The target is a DNA-damage-inducible protein D family protein from Bacteroidota.

Target sequence: MKAEEIKALFKKFEKAAQEVEGIECWSARELQTLLGYSQWRNFELIIQKAKVSCSSVGENIAYHFADVSKMVSIGSGAEKQIDDLLLTR

Starting minibinder: SRLKAAIAVGQDFFEGAAKDAKENGEDIDEAQKRAMTFALWLAAANKKVEKEVDEALEELASGKEKDISKLFKRYVKKLEKKQ

In silico complex, binder last:
């Protein structure tokens, strides 16, 4: 990655923010894409490790990680429910 | 503290990115650059370390340090001093 690409990626993390009930949060599925993880299962393992690290330093996991389900299109107008997480900083 | 959490989580993502890239035969340096950018973004929520985050982002972008792991470790130590 060149200098411009690194700085652009930093801004993409900022722009990926969404607001839920007044709280700024990020979709783990979107973060997976930005970080270049091809497999959700590998990304999910890192998130579970991050939950443990968060708890180990005295932060409340429930305030920073929320399990959610969302609907995604699978073509022909059909939708499928997938798992995601909402993360805060 | 929230800064301690940001540091620890950033380390988890950095280590995980290198492992994932290695397992998939992908460019490890590129994965580490993305993960360090994410770790910097996490820490940027803490105003106390804004200067350290900005300096580390510029150093990462400069490409002067070829060993991304060494760069990241140095950054983490600077942040730990701000605890």
């Amino acid at each position: 990655m060149k200098a411009e690409e690194i700085k652009a990626l930093f801004k993409k993390f900022e722009k990926a923010a969404q607001e839920v009930e007044g709280i700024e949060c990020w979709s783990a599925r979107e973060l997976q894409t930005l970080l270049g993880y091809s497999q959700w299962r590998n990304f999910e393992l890192i998130i579970q490790k991050a939950k443990v690290s968060c708890s180990s330093v005295g932060e409340n996991i429930a305030y920073h990680f929320a399990d959610v389900s969302k609907m995604v299109s699978i073509g022909s107008g059909a939708e499928k429910q997938i798992d995601d997480l909402l993360l805060t900083r | 503290s929230r800064l301690k959490a940001a540091i620890a989580v950033g380390q988890d993502f950095f280590e995980g990115a290198a492992k994932d890239a290695k397992e998939n035969g992908e460019d490890i340096d590129e994965a580490q650059k993305r993960a360090m950018t994410f770790a910097l973004w996490l820490a940027a929520a803490n105003k106390k370390v804004e200067k350290e985050v900005d300096e580390a982002l510029e150093e990462l972008a400069s490409g002067k340090e070829k060993d991304i792991s060494k760069l990241f470790k140095r950054y983490v130590k600077k942040l730990e001093k701000k605890q």

All structures and binding outcomes described here come from computation, not measurement.

## Variant 1

What does D20->N do in the binder's first helix?

It is predicted to improve binding, and this variant becomes the incumbent, the design to build on. Both side chains rest against target Y37 and hydrogen-bond to target N42. Removing the charge may help, but the unchanged contacts do not explain the gain.

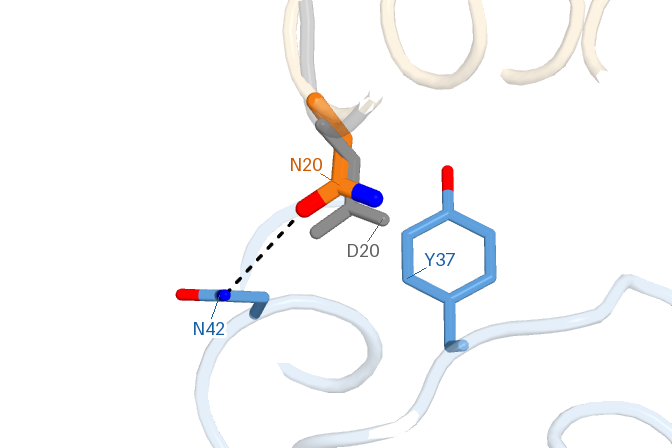
D20->N beside target Y37 and N42, with the old side chain gray, the new one orange and target residues blue. Only one of the repeated predictions is pictured each time, with dashes for its possible hydrogen bonds; the text goes by what most predictions agree on, which may be fewer bonds.

## Variant 2

How does D12->L/N20->D/L57->Y fare?

Predicted binding is weaker, so the incumbent stays. Leucine 12 reaches target A50 but cannot keep the hydrogen bond to S53, and in the third helix tyrosine 57 leaves target F10 for I6. Salt bridges to target K49 and K7 also disappear. With the earlier change at position 20 reversed as well, no single cause can be assigned.

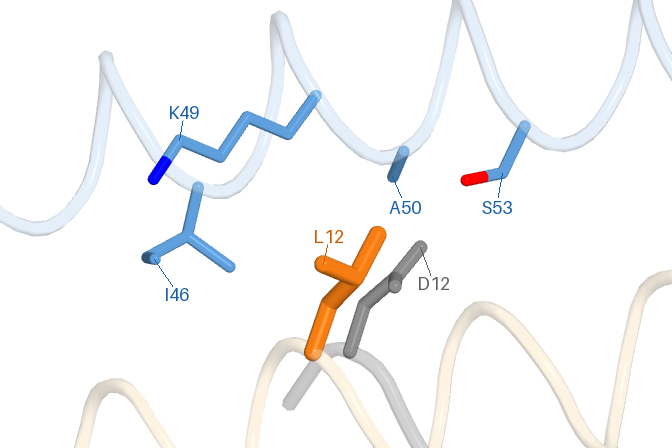
D12->L with target I46, K49, A50 and S53.

## Variant 3

What follows from K33->F in the second helix?

The change is predicted to impair binding and is dropped. Lysine lies against target M1, whereas the ring meets target K2, E5 and I6. Binder E30 and R34 also lose M1, and E30 ends up near the like-charged target E5. That disruption probably outweighs the new packing.

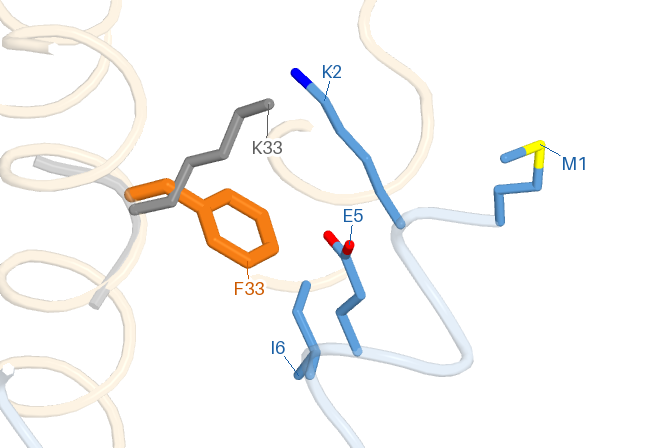
K33->F among target M1, K2, E5 and I6.

## Variant 4

What is the effect of R34->K/T37->V/W41->P, all in the second helix?

Predicted binding is weaker than the incumbent's. Lysine 34 keeps arginine's packing partners, but valine 37 loses target F13, and proline 41 gives up packing against target W26 and R89. Hydrogen bonds from the first helix to target Y37 and N42 also go. Any of these losses could contribute.

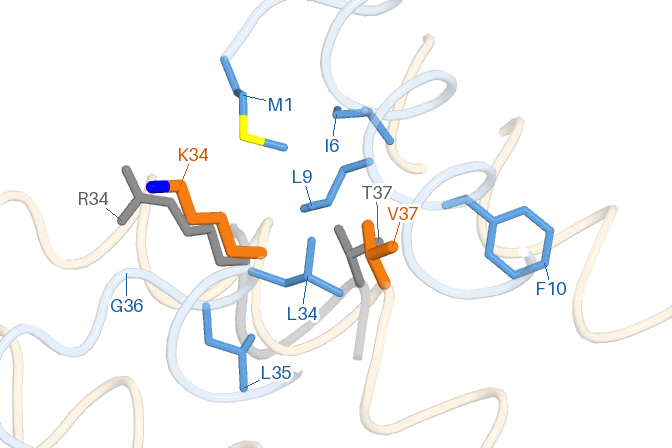
R34->K/T37->V with target M1, I6, L9, F10, L34, L35 and G36.

## Variant 5

How does the second helix take E30->L?

Predicted binding is about the same, and E30 stays. Leucine still touches target M1 but cannot hydrogen-bond to its backbone as glutamate does, which suggests that this bond at the target's chain end is worth little.

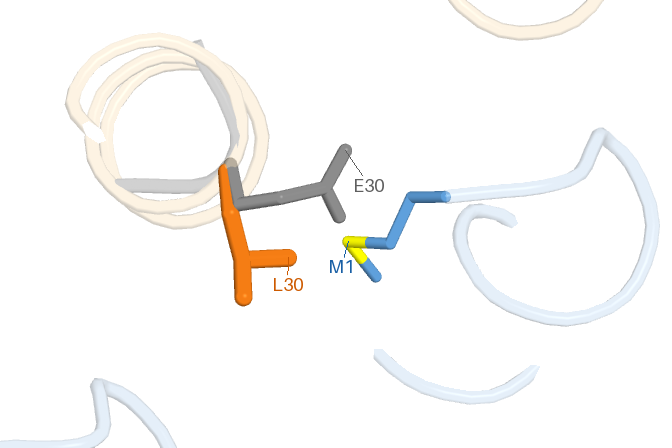
E30->L next to target M1.

## Variant 6

What happens with W41->S?

Predicted binding is stronger, making this the incumbent. Serine keeps tryptophan's contacts with target F10, F13 and W26, along with the backbone hydrogen bond to R89. It gives up packing against R89 and adds a hydrogen bond to target E14, while binder F38 trades target L35 for W26. A plausible reading is that tryptophan crowds this aromatic patch and a smaller residue lets the helix settle against it.

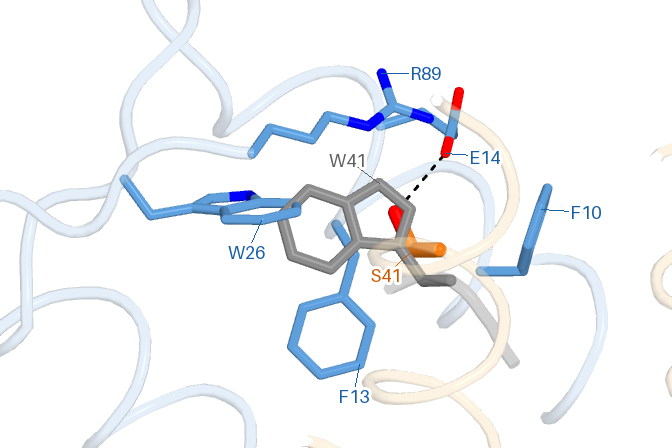
W41->S with target F10, F13, E14, W26 and R89.

## Variant 7

Where does D12->I/N20->W/S41->W lead?

Together the changes are predicted to impair binding, and none is kept. Isoleucine 12 loses the hydrogen bond to target S53, while tryptophan 20 spreads across target G36, Y37 and N42. Tryptophan 41 removes the bond to target E14, and binder F38 and L42 lose target W26. Variant 6 makes that reversal a likely contributor.

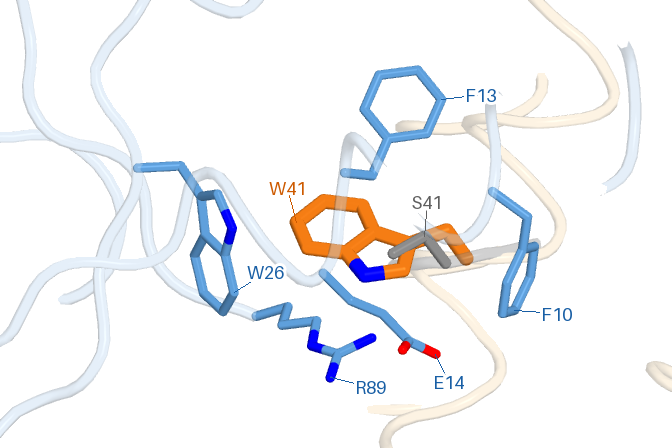
S41->W facing target F10, F13, E14, W26 and R89.

## Variant 8

How does A5->Y/D12->A/R34->K compare?

This set is predicted to improve binding, and all three changes enter the incumbent. In the first helix, alanine 5 touches only target E59. Tyrosine also reaches C54, H64, F65 and T88, and hydrogen-bonds to both the side chain and backbone of T88. Alanine 12 and lysine 34 keep their packing but lose hydrogen bonds to target S53 and the L35 backbone, respectively. Tyrosine's broad ring and polar tip look like the source of the gain, though no variant isolates it.

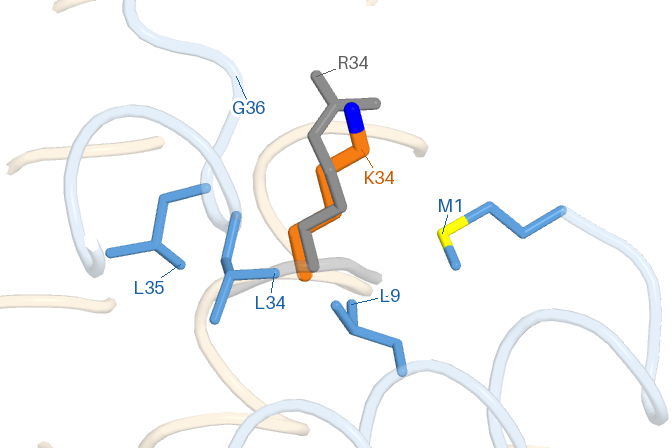
R34->K with target M1, L9, L34, L35 and G36.

## Variant 9

What does A44->L do in the second helix?

It leaves predicted binding essentially unchanged and is not kept. Alanine only grazes target F10, E14 and R89. Leucine makes fuller contact with F10, but binder V53 loses that same ring, so one contact may simply replace another.

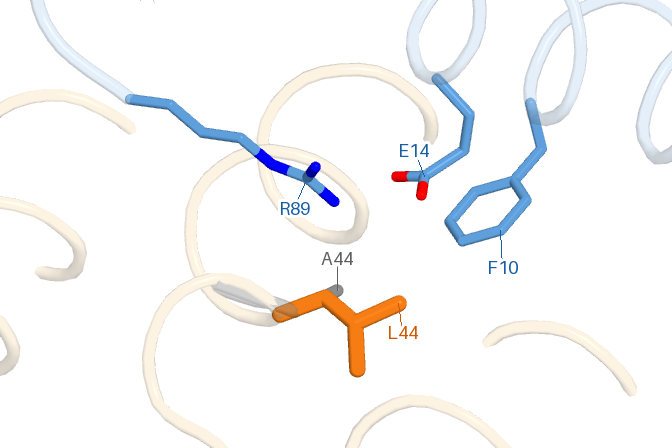
A44->L near target F10, E14 and R89.

## Variant 10

What comes of A12->Q?

Predicted binding holds level, so alanine remains. Glutamine stays against target K49 and A50 and restores a hydrogen bond to S53. However, target K49 loses its salt bridge to binder E15 and lies near the positive binder K19, which may offset the new bond.

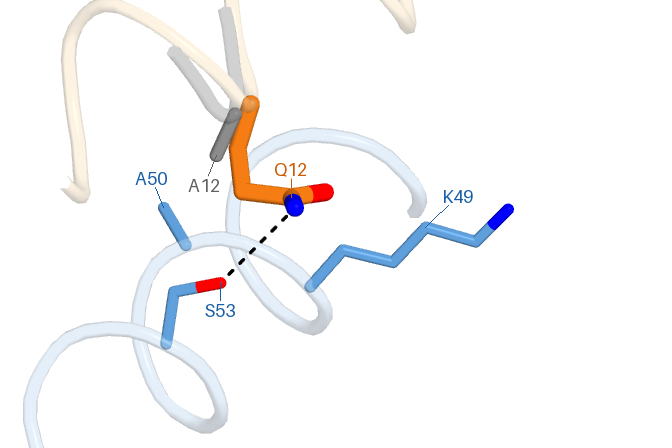
A12->Q beside target K49, A50 and S53.

## Variant 11

How does T37->I/S41->P/A45->G turn out?

There is no clear shift in predicted binding, and the incumbent stands. Isoleucine 37 adds target I6 to the hydrophobic residues that threonine touches. Proline 41 retains the aromatic contacts without the bond to target E14, and glycine 45 nearly loses target R89. Proline and glycine usually destabilize helices, so the added packing may mask a cost.

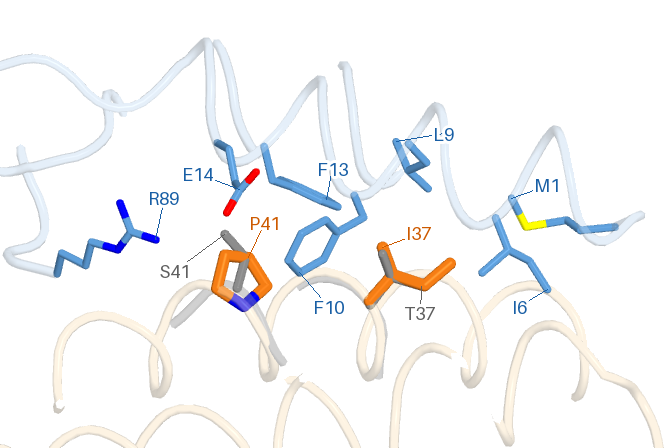
S41->P/T37->I with target M1, I6, L9, F10, F13, E14 and R89.

## Variant 12

What is the result of E30->I?

Predicted binding is much as before, and glutamate is retained. Like leucine in variant 5, isoleucine touches target M1 without hydrogen-bonding to its backbone, again suggesting that the bond is dispensable.

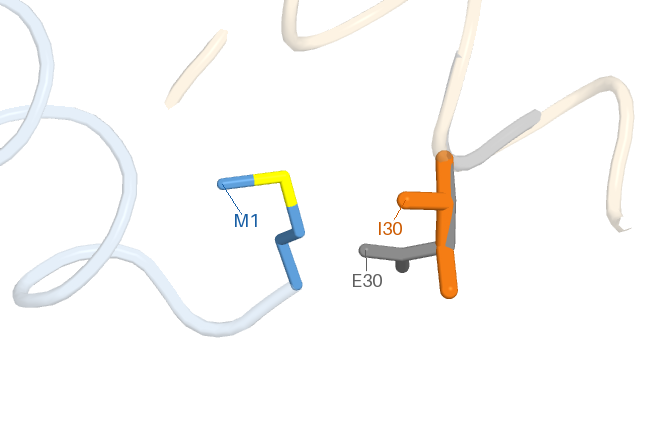
E30->I next to target M1.

## Variant 13

How does K33->N affect the design?

It is predicted to be roughly neutral for binding and is not adopted. Asparagine preserves lysine's contact with target M1, although binder E30 loses its hydrogen bond there. Set against phenylalanine in variant 3, this suggests that packing around M1 matters more than a charge at position 33.

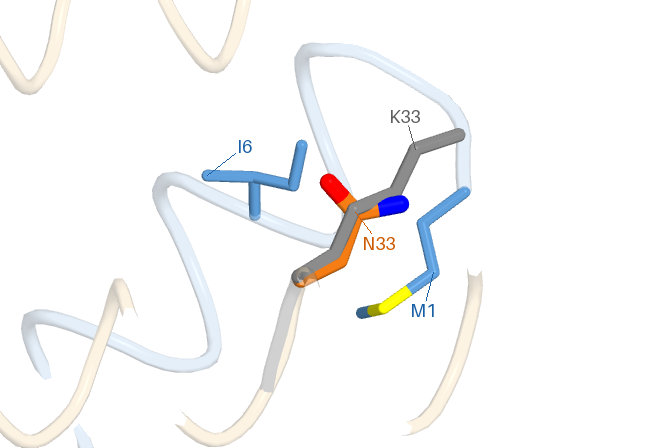
K33->N with target M1 and I6.

## Variant 14

What does R2->A do at the start of the first helix?

Predicted binding hardly moves, and arginine stays. Either residue only brushes target E59, so there is apparently little to lose. New hydrogen bonds from binder S1 to target T88 and R89 bring no evident benefit.

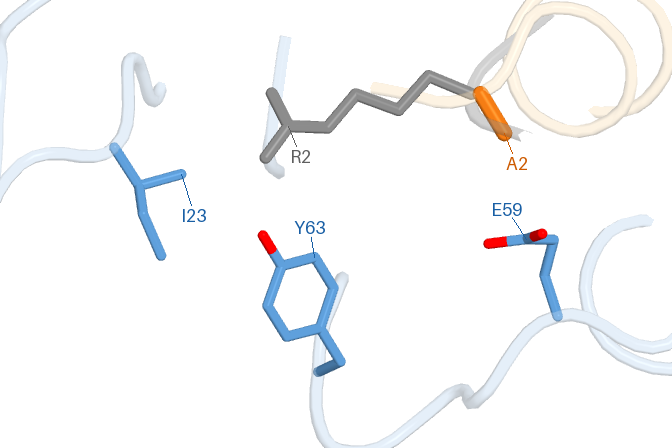
R2->A near target I23, E59 and Y63.

## Variant 15

What happens with A8->T/K33->N/S41->P?

Predicted binding is far weaker, and the set is discarded. Threonine 8 still meets target S53 and V57, and asparagine 33 still meets target M1. Proline 41 loses target W26 and the bond to E14. Binder Y5 gains a hydrogen bond to target H64 but loses F65 and its bonds to T88.

K33->N is neutral alone, and S41->P is tolerated in variant 11. The branched threonine, one turn from Y5, may therefore be dislodging the tyrosine, or the changes may be harmful only in combination.

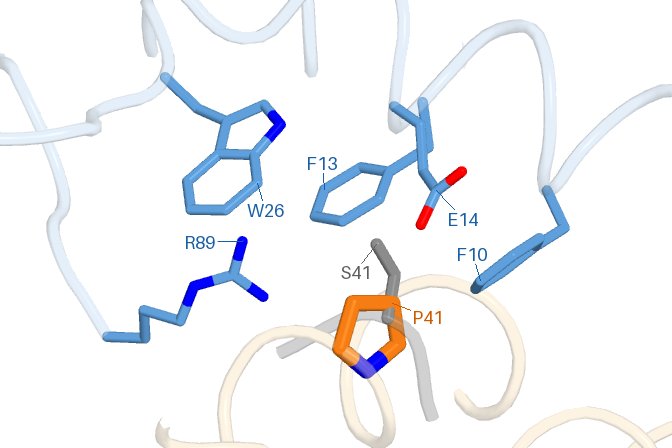
S41->P with target F10, F13, E14, W26 and R89.

## Variant 16

How does S41->V compare with the incumbent?

The two are about equal in predicted binding, so serine stays. Valine keeps target F10, F13 and W26 and the backbone bond to R89, but has no hydroxyl for E14. Serine's advantage over tryptophan thus seems to owe more to size than to that side-chain hydrogen bond.

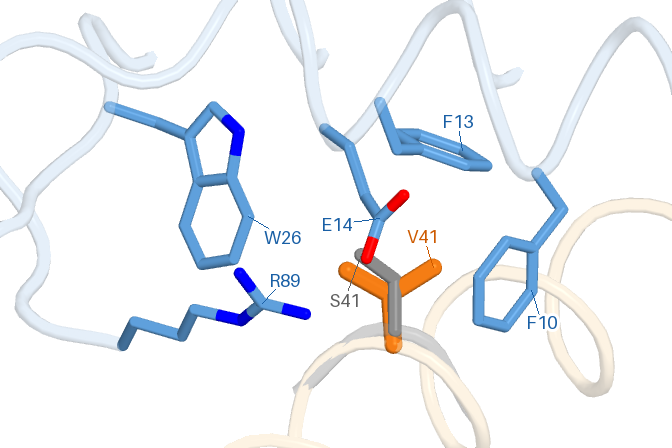
S41->V facing target F10, F13, E14, W26 and R89.

## Variant 17

What follows from V9->I in the first helix?

Predicted binding is similar, and valine is kept. The longer side chain extends from target A50 to C54 and F65, while binder Y5 loses F65. The two binder residues may be competing for one surface.

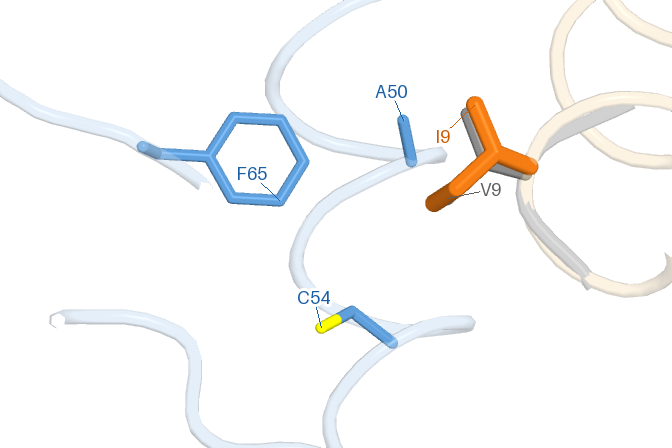
V9->I with target A50, C54 and F65.

## Variant 18

What is the effect of R2->I?

It makes no appreciable difference to predicted binding and is left out. Isoleucine sits more fully against target E59 than arginine does, and binder K4 leaves target V57 to form a salt bridge with E59. This end of the helix appears to accept several arrangements.

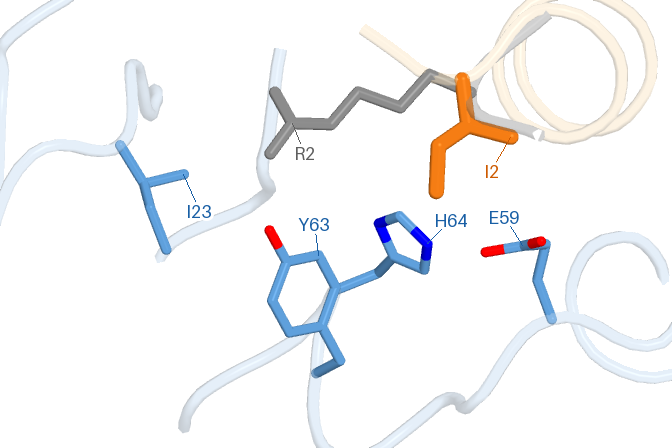
R2->I near target I23, E59, Y63 and H64.

## Variant 19

How does A12->D fare?

Predicted binding is effectively unchanged, and the incumbent stays. Aspartate keeps target K49 and A50 and recovers the hydrogen bond to S53. Since this undoes one part of variant 8 without effect, that gain probably comes from A5->Y, R34->K or both.

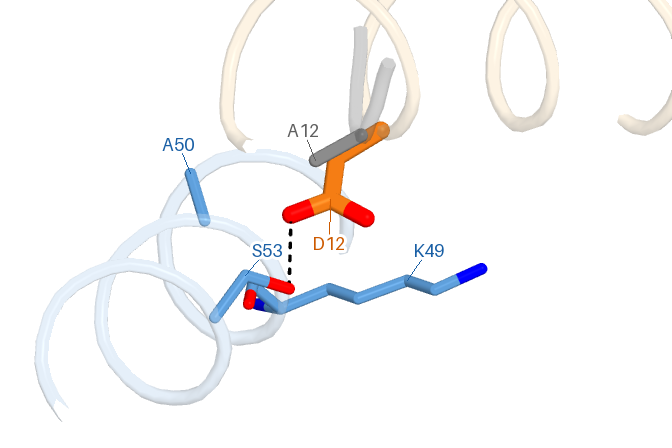
A12->D beside target K49, A50 and S53.

## The best design

Variant 8 is the best overall. It carries A5->Y/D12->A/D20->N/R34->K/W41->S, and its predicted binding is far stronger than the starting design's, with a confidently modelled interface.

Its sequence is: SRLKYAIAVGQAFFEGAAKNAKENGEDIDEAQKKAMTFALSLAAANKKVEKEVDEALEELASGKEKDISKLFKRYVKKLEKKQ

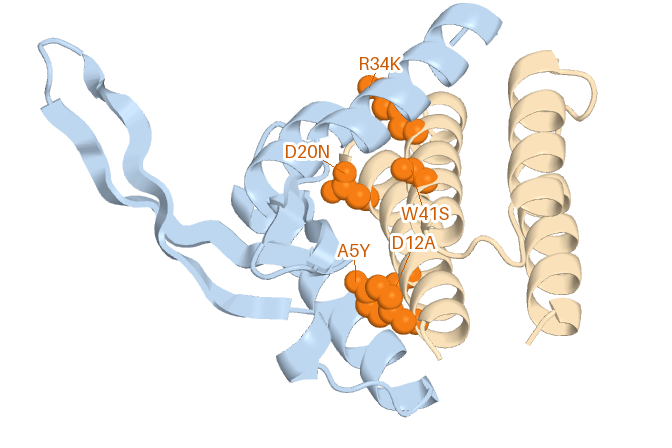
The whole final complex, with the target pale blue, the binder pale orange and side chains that differ from the start as orange spheres.

## What this target wants

On the binder's first helix, the predictions favor a design with tyrosine at position 5, lying against target C54, H64 and F65 and hydrogen-bonded to T88. Binder F13, never varied, covers a hydrophobic patch around target L35, F43 and I46. Asparagine is preferred to aspartate at position 20, while alanine, aspartate and glutamine serve about equally at 12.

On the second helix, binder T37, F38 and S41 together cover target F10, F13 and W26, and the predictions favor a small residue such as serine or valine at 41. Position 30 accepts glutamate or an aliphatic side chain, and 33 accepts lysine or asparagine, each touching target M1. The third helix adds hydrophobic contacts with target I6 and F10 and a salt bridge from binder E58 to target K7.

The predictions argue against tryptophan at 41, phenylalanine at 33 and combinations that pull binder Y5 out of its bonds to target T88. Proline at 41 is a risk, although it is never tested alone. An extra contact tends to bring no predicted gain when a neighbouring residue loses one in exchange.